The target is a bacterial anti-sigma factor antagonist.

Target sequence: MAELNIKERQAGDVVILDMGGRITIGEGSVTLRTAIRRLLEEGKKRILLNLAGVGYIDSSGIGELVSSYTAIGKEGGQLKLLNLTQKLQDLLAITKLLTVFDVYESETEALNSYK

Starting nanobody, numbered sequentially along the chain: EVQLVESGGGVVQPGGSLRLSCAASGFTFGDPIDYWYRQAAGIERELIASIFNTGSADYVDSVKGRFTISRDNSENTMYLQMNSLRAEDTGLYYCAKLYLVRNPVNPDKDDVIDVWGQGTLVTVSS

Folding the sequences together gives this model.
Amino acid sequence: MAELNIKERQAGDVVILDMGGRITIGEGSVTLRTAIRRLLEEGKKRILLNLAGVGYIDSSGIGELVSSYTAIGKEGGQLKLLNLTQKLQDLLAITKLLTVFDVYESETEALNSYK
Amino acid sequence: EVQLVESGGGVVQPGGSLRLSCAASGFTFGDPIDYWYRQAAGIERELIASIFNTGSADYVDSVKGRFTISRDNSENTMYLQMNSLRAEDTGLYYCAKLYLVRNPVNPDKDDVIDVWGQGTLVTVSS
Repeated sequence: MAELNIKERQAGDVVILDMGGRITIGEGSVTLRTAIRRLLEEGKKRILLNLAGVGYIDSSGIGELVSSYTAIGKEGGQLKLLNLTQKLQDLLAITKLLTVFDVYESETEALNSYK
Repeated sequence: EVQLVESGGGVVQPGGSLRLSCAASGFTFGDPIDYWYRQAAGIERELIASIFNTGSADYVDSVKGRFTISRDNSENTMYLQMNSLRAEDTGLYYCAKLYLVRNPVNPDKDDVIDVWGQGTLVTVSS
């Protein structure tokens, strides 16, 4: 199975994480956790997750998204989501987590929301 | 007050079985996700099993096929059935739950709170 890979971009003061693969129990969830911890240690507080390339997420991956969201929020930052696949959107809806996240389908709109 | 209390830990021989229980008070299991973690000495806490409100469960590879997470909503209790135990399964086992509360500032949003138990010790000794 493909593991999670993350490529980092910067747009103004927003860090964009372009994610591909799977956010699953074990290595995928650890990869996401590690990236978020590093960004917070660097003082980066506005983080946008581009999920277009994420083909699968399990309950561990959902928990890691939530944990990242709360960790960033405690530092006064904002975590937002971009380009949910239909499957991920349906999963967040059935788990009642859509009301937790700010979700966008346009990178331009997402970047403007930090202002 | 919301609480999670684990029980069922103990000493077991390799190849043996244990069933851990996690009793909840102040909230119910199921929405949105419930977890089991473990922590061996000197190691960061590891998520090993999780279950959605839908009943769909996920396991880390090292326990897949040996451990089963389940929920009994009528008893407000979550379980971890552990079979074919190995020495490397030794550690402190925690249950955890995420639950949602309405954001007090923005009523269209929910906040997430996580709750942890104190842990129950499992020792697999030869």

All structures and binding outcomes here were predicted by computation, and none was measured in an assay.

## Variant 1: Asp58→Tyr

The binder's Asp58, in CDR2, hydrogen-bonded to target Ser59 and lay against the target's own Asp58, a like charge. In the model, Asp58→Tyr appeared to leave the nanobody worse at binding than the parent sequence, the best design so far. The variant could not be placed reliably on the target. Losing the hydrogen bonds may have cost more than removing the repulsion saved.

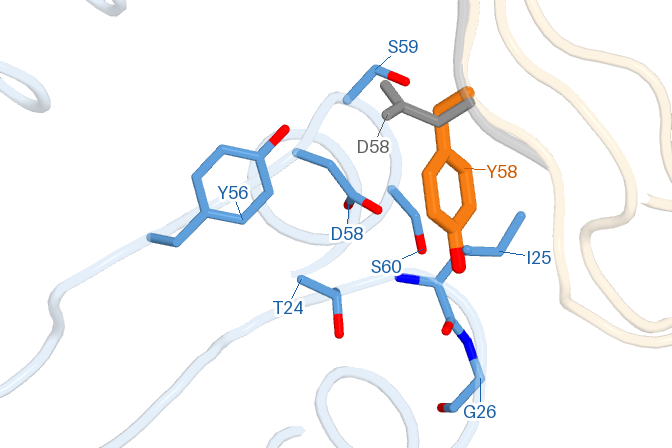
Asp58→Tyr laid onto the parent's pose, with the old side chain gray, the new one orange and target residues, including Ile25, Asp58 and Ser59, blue. Only one of the repeated predictions is pictured each time, with dashes for its possible hydrogen bonds; the text follows the consensus of the predictions, so the two can differ.

## Variant 2: Leu100→Trp

Leu100, in the binder's CDR3, rested against target Lys96. In simulations of the complex, the Leu100→Trp variant was predicted to bind less favorably than the parent sequence. No dependable binding arrangement emerged, so it is only an inference that the indole was too bulky beside this target loop.

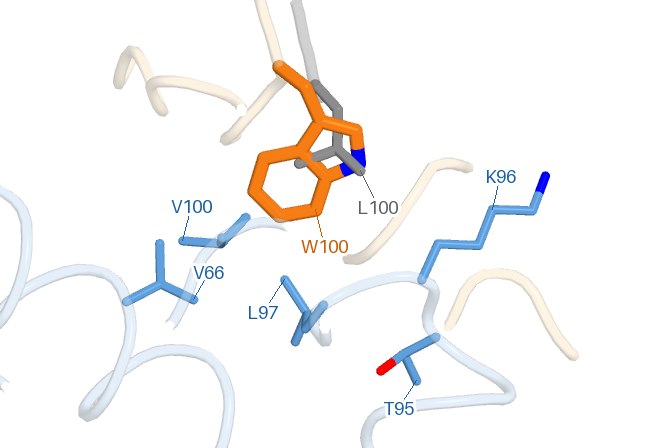
Leu100→Trp near target Thr95, Lys96 and Leu97.

## Variant 3: Ser50→Arg

Ser50, in the binder's CDR2, formed a hydrogen bond with target Ser59. The binder bearing Ser50→Arg was predicted to underperform the parent sequence. Its position on the target was uncertain, but a long, charged side chain plausibly could not fit where a small hydroxyl had sat.

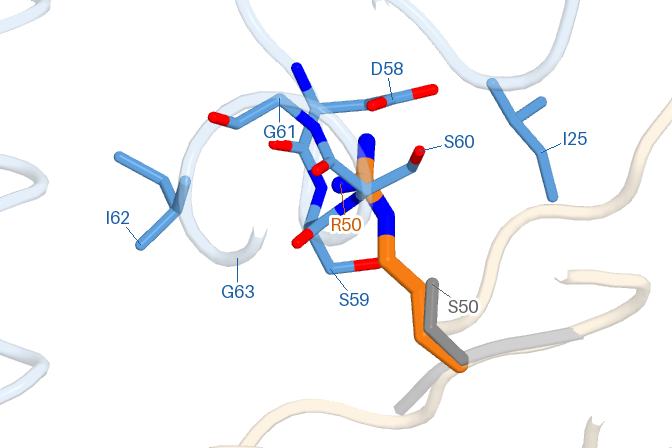
Ser50→Arg laid onto the parent's pose, near target Asp58, Ser59 and Ser60.

## Variant 4: Val112→Tyr

The binder's Val112, in CDR3, made nonpolar contact with Val66 and Val100 on the target's helices. With Val112→Tyr, the modelled complex seemed more loosely bound. The new contacts could not be established, though a large ring with a polar tip may have been a poor match for these valines.

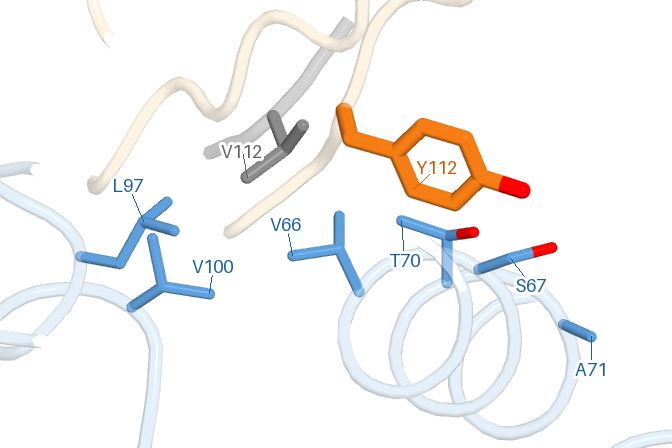
Val112→Tyr laid onto the parent's pose, near target Val66, Thr70 and Val100.

## Variant 5: Phe52→Thr

Phe52, in the binder's CDR2, lay across target Asp58, Ser59, Ile62, Leu91 and Thr95. In the model, Phe52→Thr appeared to weaken binding. The variant had no well-defined placement, and threonine was probably too small to cover the largely nonpolar patch under the ring.

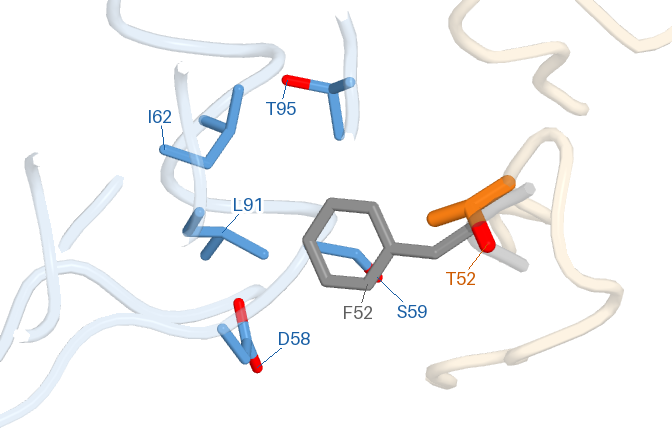
Phe52→Thr among target Ile62, Leu91 and Thr95.

## Variant 6: Phe52→Tyr

Phe52→Tyr added a hydroxyl to the same binder ring, over the patch around target Ile62 and Leu91. In simulations, this variant was predicted to bind about as favorably as the parent sequence, and it was not carried forward.

Tyr52 still touched target Ser59, Leu91 and Thr95 and hydrogen-bonded to the Ser59 backbone, but gave up target Asp58 and Ile62. Binder Ile33 reached target Ser59 and Thr95, binder Tyr35 bonded to the Ser59 backbone, and the two Asp58 residues stopped packing together. Gains and losses may have cancelled. Set beside threonine, this suggested that the aromatic ring was what mattered.

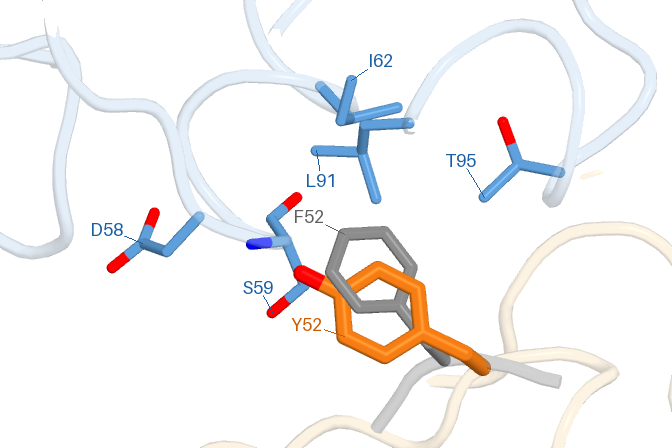
Phe52→Tyr among target Ser59, Leu91 and Thr95.

## Variant 7: Val112→Met

Val112→Met put a longer, flexible side chain at the binder position facing target Val66 and Val100. This binder was predicted to underperform the parent sequence, and it yielded no trustworthy geometry. Since both methionine and tyrosine fell short, the site seemed to need valine's compact shape as well as its hydrophobicity.

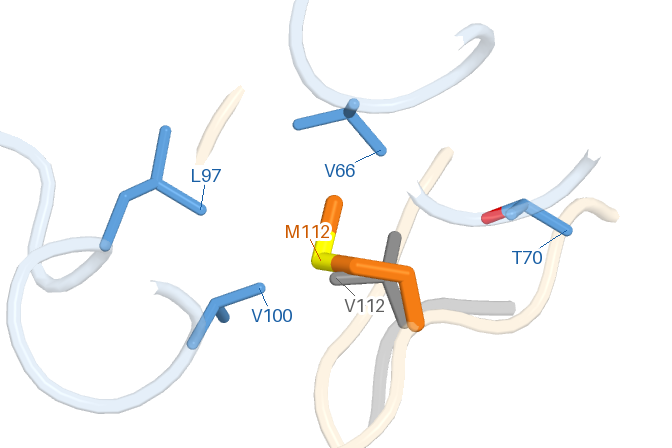
Val112→Met near target Val66, Leu97 and Val100.

## Variant 8: Pro32→Ile

Pro32, in the binder's CDR1, sat against target Thr95 and Leu97. With Pro32→Ile, the modelled complex seemed more tightly bound, and this variant became the parent sequence.

Ile32 kept only the Leu97 contact. Elsewhere, binder Ser50 gained a hydrogen bond to the backbone of target Ser60, and binder Asp58 met target Ile25. Isoleucine may have suited the leucine better, or releasing proline's backbone constraint may have let the binder settle differently.

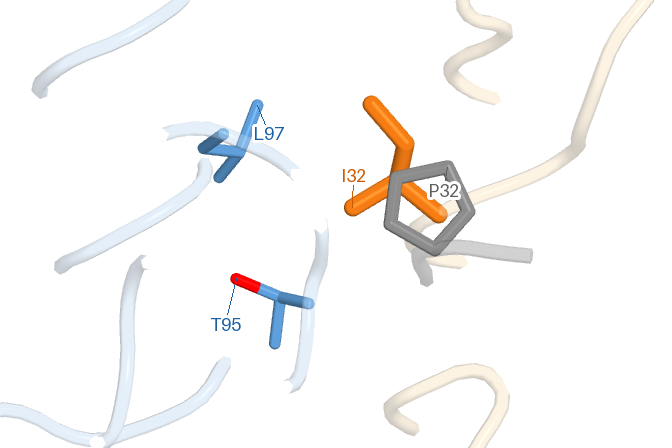
Pro32→Ile beside target Thr95 and Leu97.

## Variant 9: Ile51→His

Ile51, in the binder's CDR2, only grazed target Ser59. In the model, Ile51→His appeared to improve binding, and the replacement was kept alongside Ile32. His51 was just as marginal to the interface, so its own contacts did not explain the gain. Binder Ile32 now also touched target Thr95, which hinted at an indirect effect on loop position.

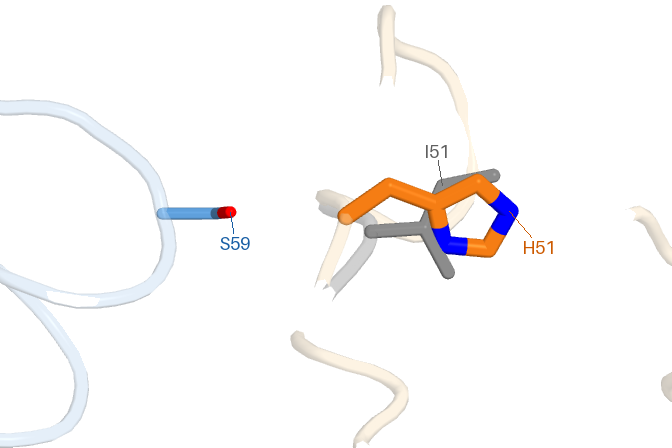
Ile51→His near target Ser59.

## Variant 10: Asp58→Lys

Asp58→Lys reversed the charge of the binder residue that bonded to target Ser59 and touched target Ile25 and Asp58. In simulations, the variant was predicted to bind far less favorably than the parent sequence. No credible arrangement was found, so nothing supported a salt bridge to the target's aspartate. As with tyrosine, the likely loss was a short side chain able to accept hydrogen bonds from Ser59.

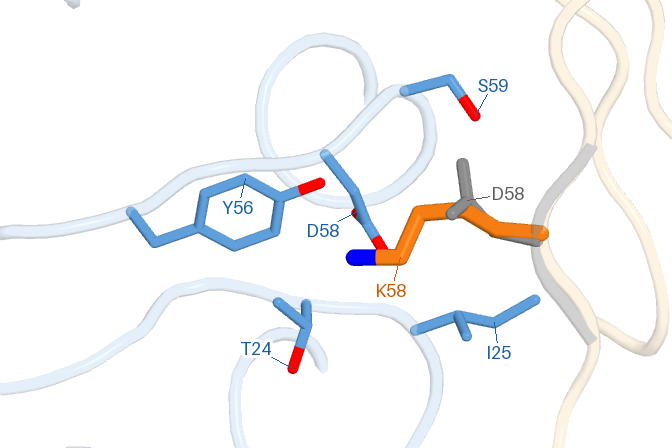
Asp58→Lys laid onto the parent's pose, near target Ile25, Asp58 and Ser59.

## Variant 11: Gly30→Arg

Gly30, in the binder's CDR1, had no lasting contact with the target. The binder bearing Gly30→Arg was predicted to outperform the parent sequence, and Arg30 was carried forward with Ile32 and His51.

Arg30 lay against target Lys96. Both are positively charged, so any direct benefit probably came from packing between their long side chains. Binder Lys109 also regained a hydrogen bond to the backbone of target Phe101, seen earlier in the starting design.

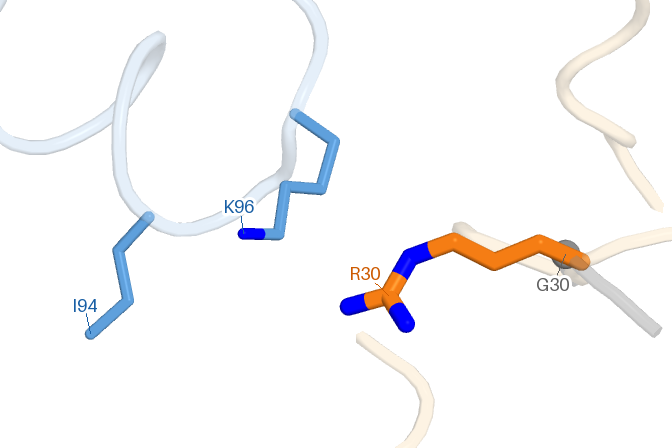
Gly30→Arg near target Ile94 and Lys96.

## Variant 12: Leu98→Ile

The binder's Leu98, in CDR3, leaned on target Val66. With Leu98→Ile, the modelled complex seemed more loosely bound, so leucine stayed.

Ile98 touched target Gly63 as well as Val66, and binder Val112 reached target Tyr69, but binder Lys109 lost its bond to the backbone of target Phe101. Branching closer to the backbone may have shifted CDR3 at a cost that the added contacts did not repay.

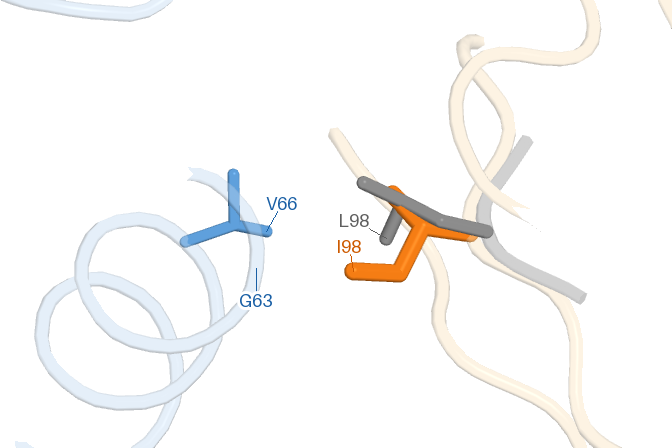
Leu98→Ile beside target Gly63 and Val66.

## Variant 13: Ile33→Pro

Ile33, in the binder's CDR1, made hydrophobic contact with target Ile62. In the model, Ile33→Pro appeared to leave the nanobody far worse at binding, with no reliable placement on the target. Proline has less reach and lacks a backbone amide hydrogen, so it may have both lost that contact and distorted the loop.

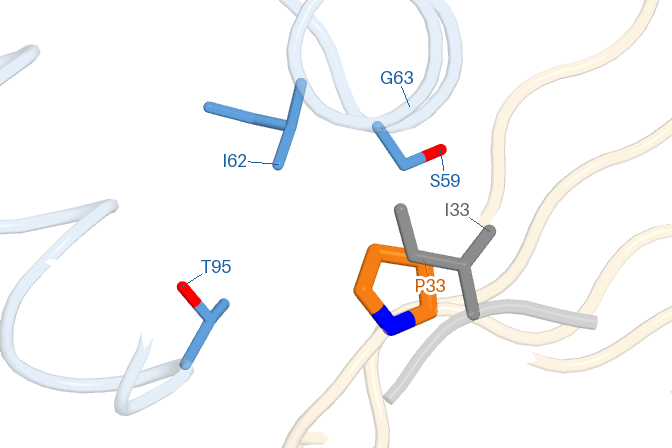
Ile33→Pro near target Ser59, Ile62 and Gly63.

## Variant 14: Asp111→Asn

Asp111, in the binder's CDR3, lightly brushed target Tyr69 and Val100. In simulations, the Asp111→Asn variant was predicted to bind about as favorably as the parent sequence, which was retained. Asn111 made no persistent contact with the target, suggesting that the charge at this peripheral position mattered little.

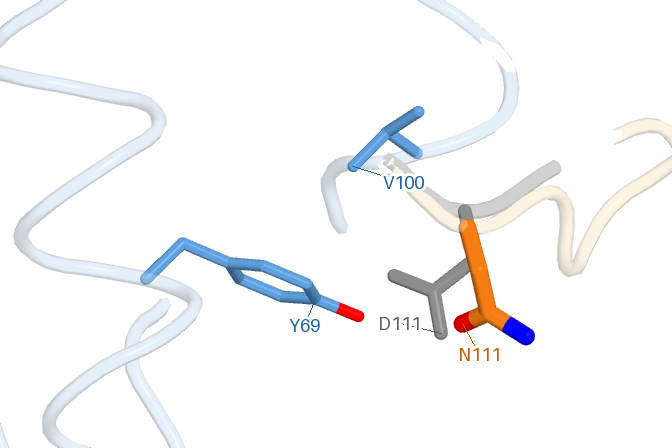
Asp111→Asn near target Tyr69 and Val100.

## Variant 15: Ile32→Pro

Ile32→Pro restored the binder's original residue where isoleucine now touched target Thr95 and Leu97. This binder was predicted to underperform the parent sequence by a wide margin, and Ile32 stayed.

Pro32 kept Leu97 but lost Thr95, while binder Leu100 gained contact with target Leu97. These shifts hardly explained so large a drop, since isoleucine had first helped without touching Thr95. Proline's rigidity may have been the problem, perhaps more so with Arg30 and His51 present.

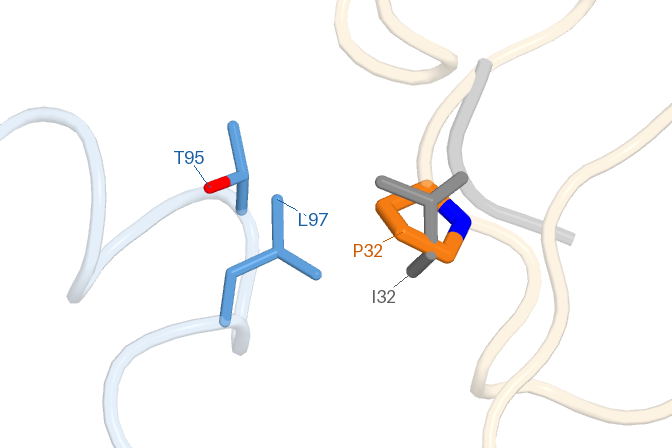
Ile32→Pro beside target Thr95 and Leu97.

## The resulting design and the target's preferences

The best design carried Gly30→Arg + Pro32→Ile + Ile51→His. It was predicted to bind far better than the starting nanobody, with moderate confidence in the modelled interface.

Final sequence: EVQLVESGGGVVQPGGSLRLSCAASGFTFRDIIDYWYRQAAGIERELIASHFNTGSADYVDSVKGRFTISRDNSENTMYLQMNSLRAEDTGLYYCAKLYLVRNPVNPDKDDVIDVWGQGTLVTVSS

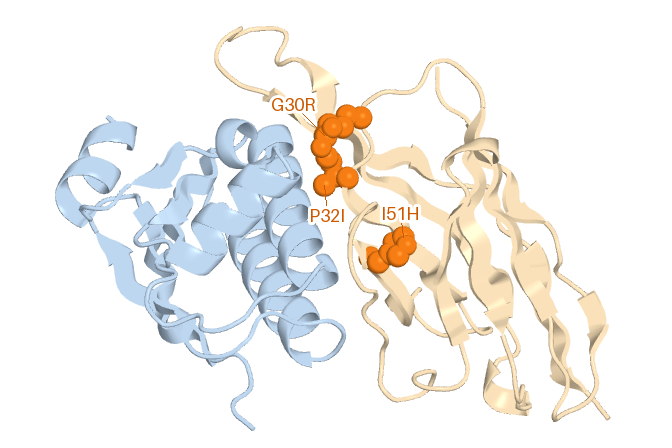
The whole final complex, with the target pale blue, the binder pale orange and the side chains that differ from the start as orange spheres.

Around target Ser59, the predictions favored short hydrogen-bonding side chains, binder Ser50 and Asp58, despite the nearby negative charge. They favored an aromatic ring at binder position 52 over target Leu91 and Thr95, with histidine at 51 for reasons that remained unclear. The target's helices were best met by aliphatic binder residues: Ile32 on Thr95 and Leu97, Ile33 on Ile62, and Leu98 and a compact Val112 on Val66. Binder Arg30 extended the interface to target Lys96.

Other modelled contacts were never varied. These included salt bridges from binder Glu44 and Lys109 to target Arg37 and Asp102 respectively, hydrogen bonds from binder Asp110 to target Thr99, and packing of binder Leu47 and Val60 against target Ile25.

On the binder, the predictions argued against proline at 32 or 33, a small residue at 52, isoleucine at 98, and the larger side chains tried at 50, 58, 100 and 112.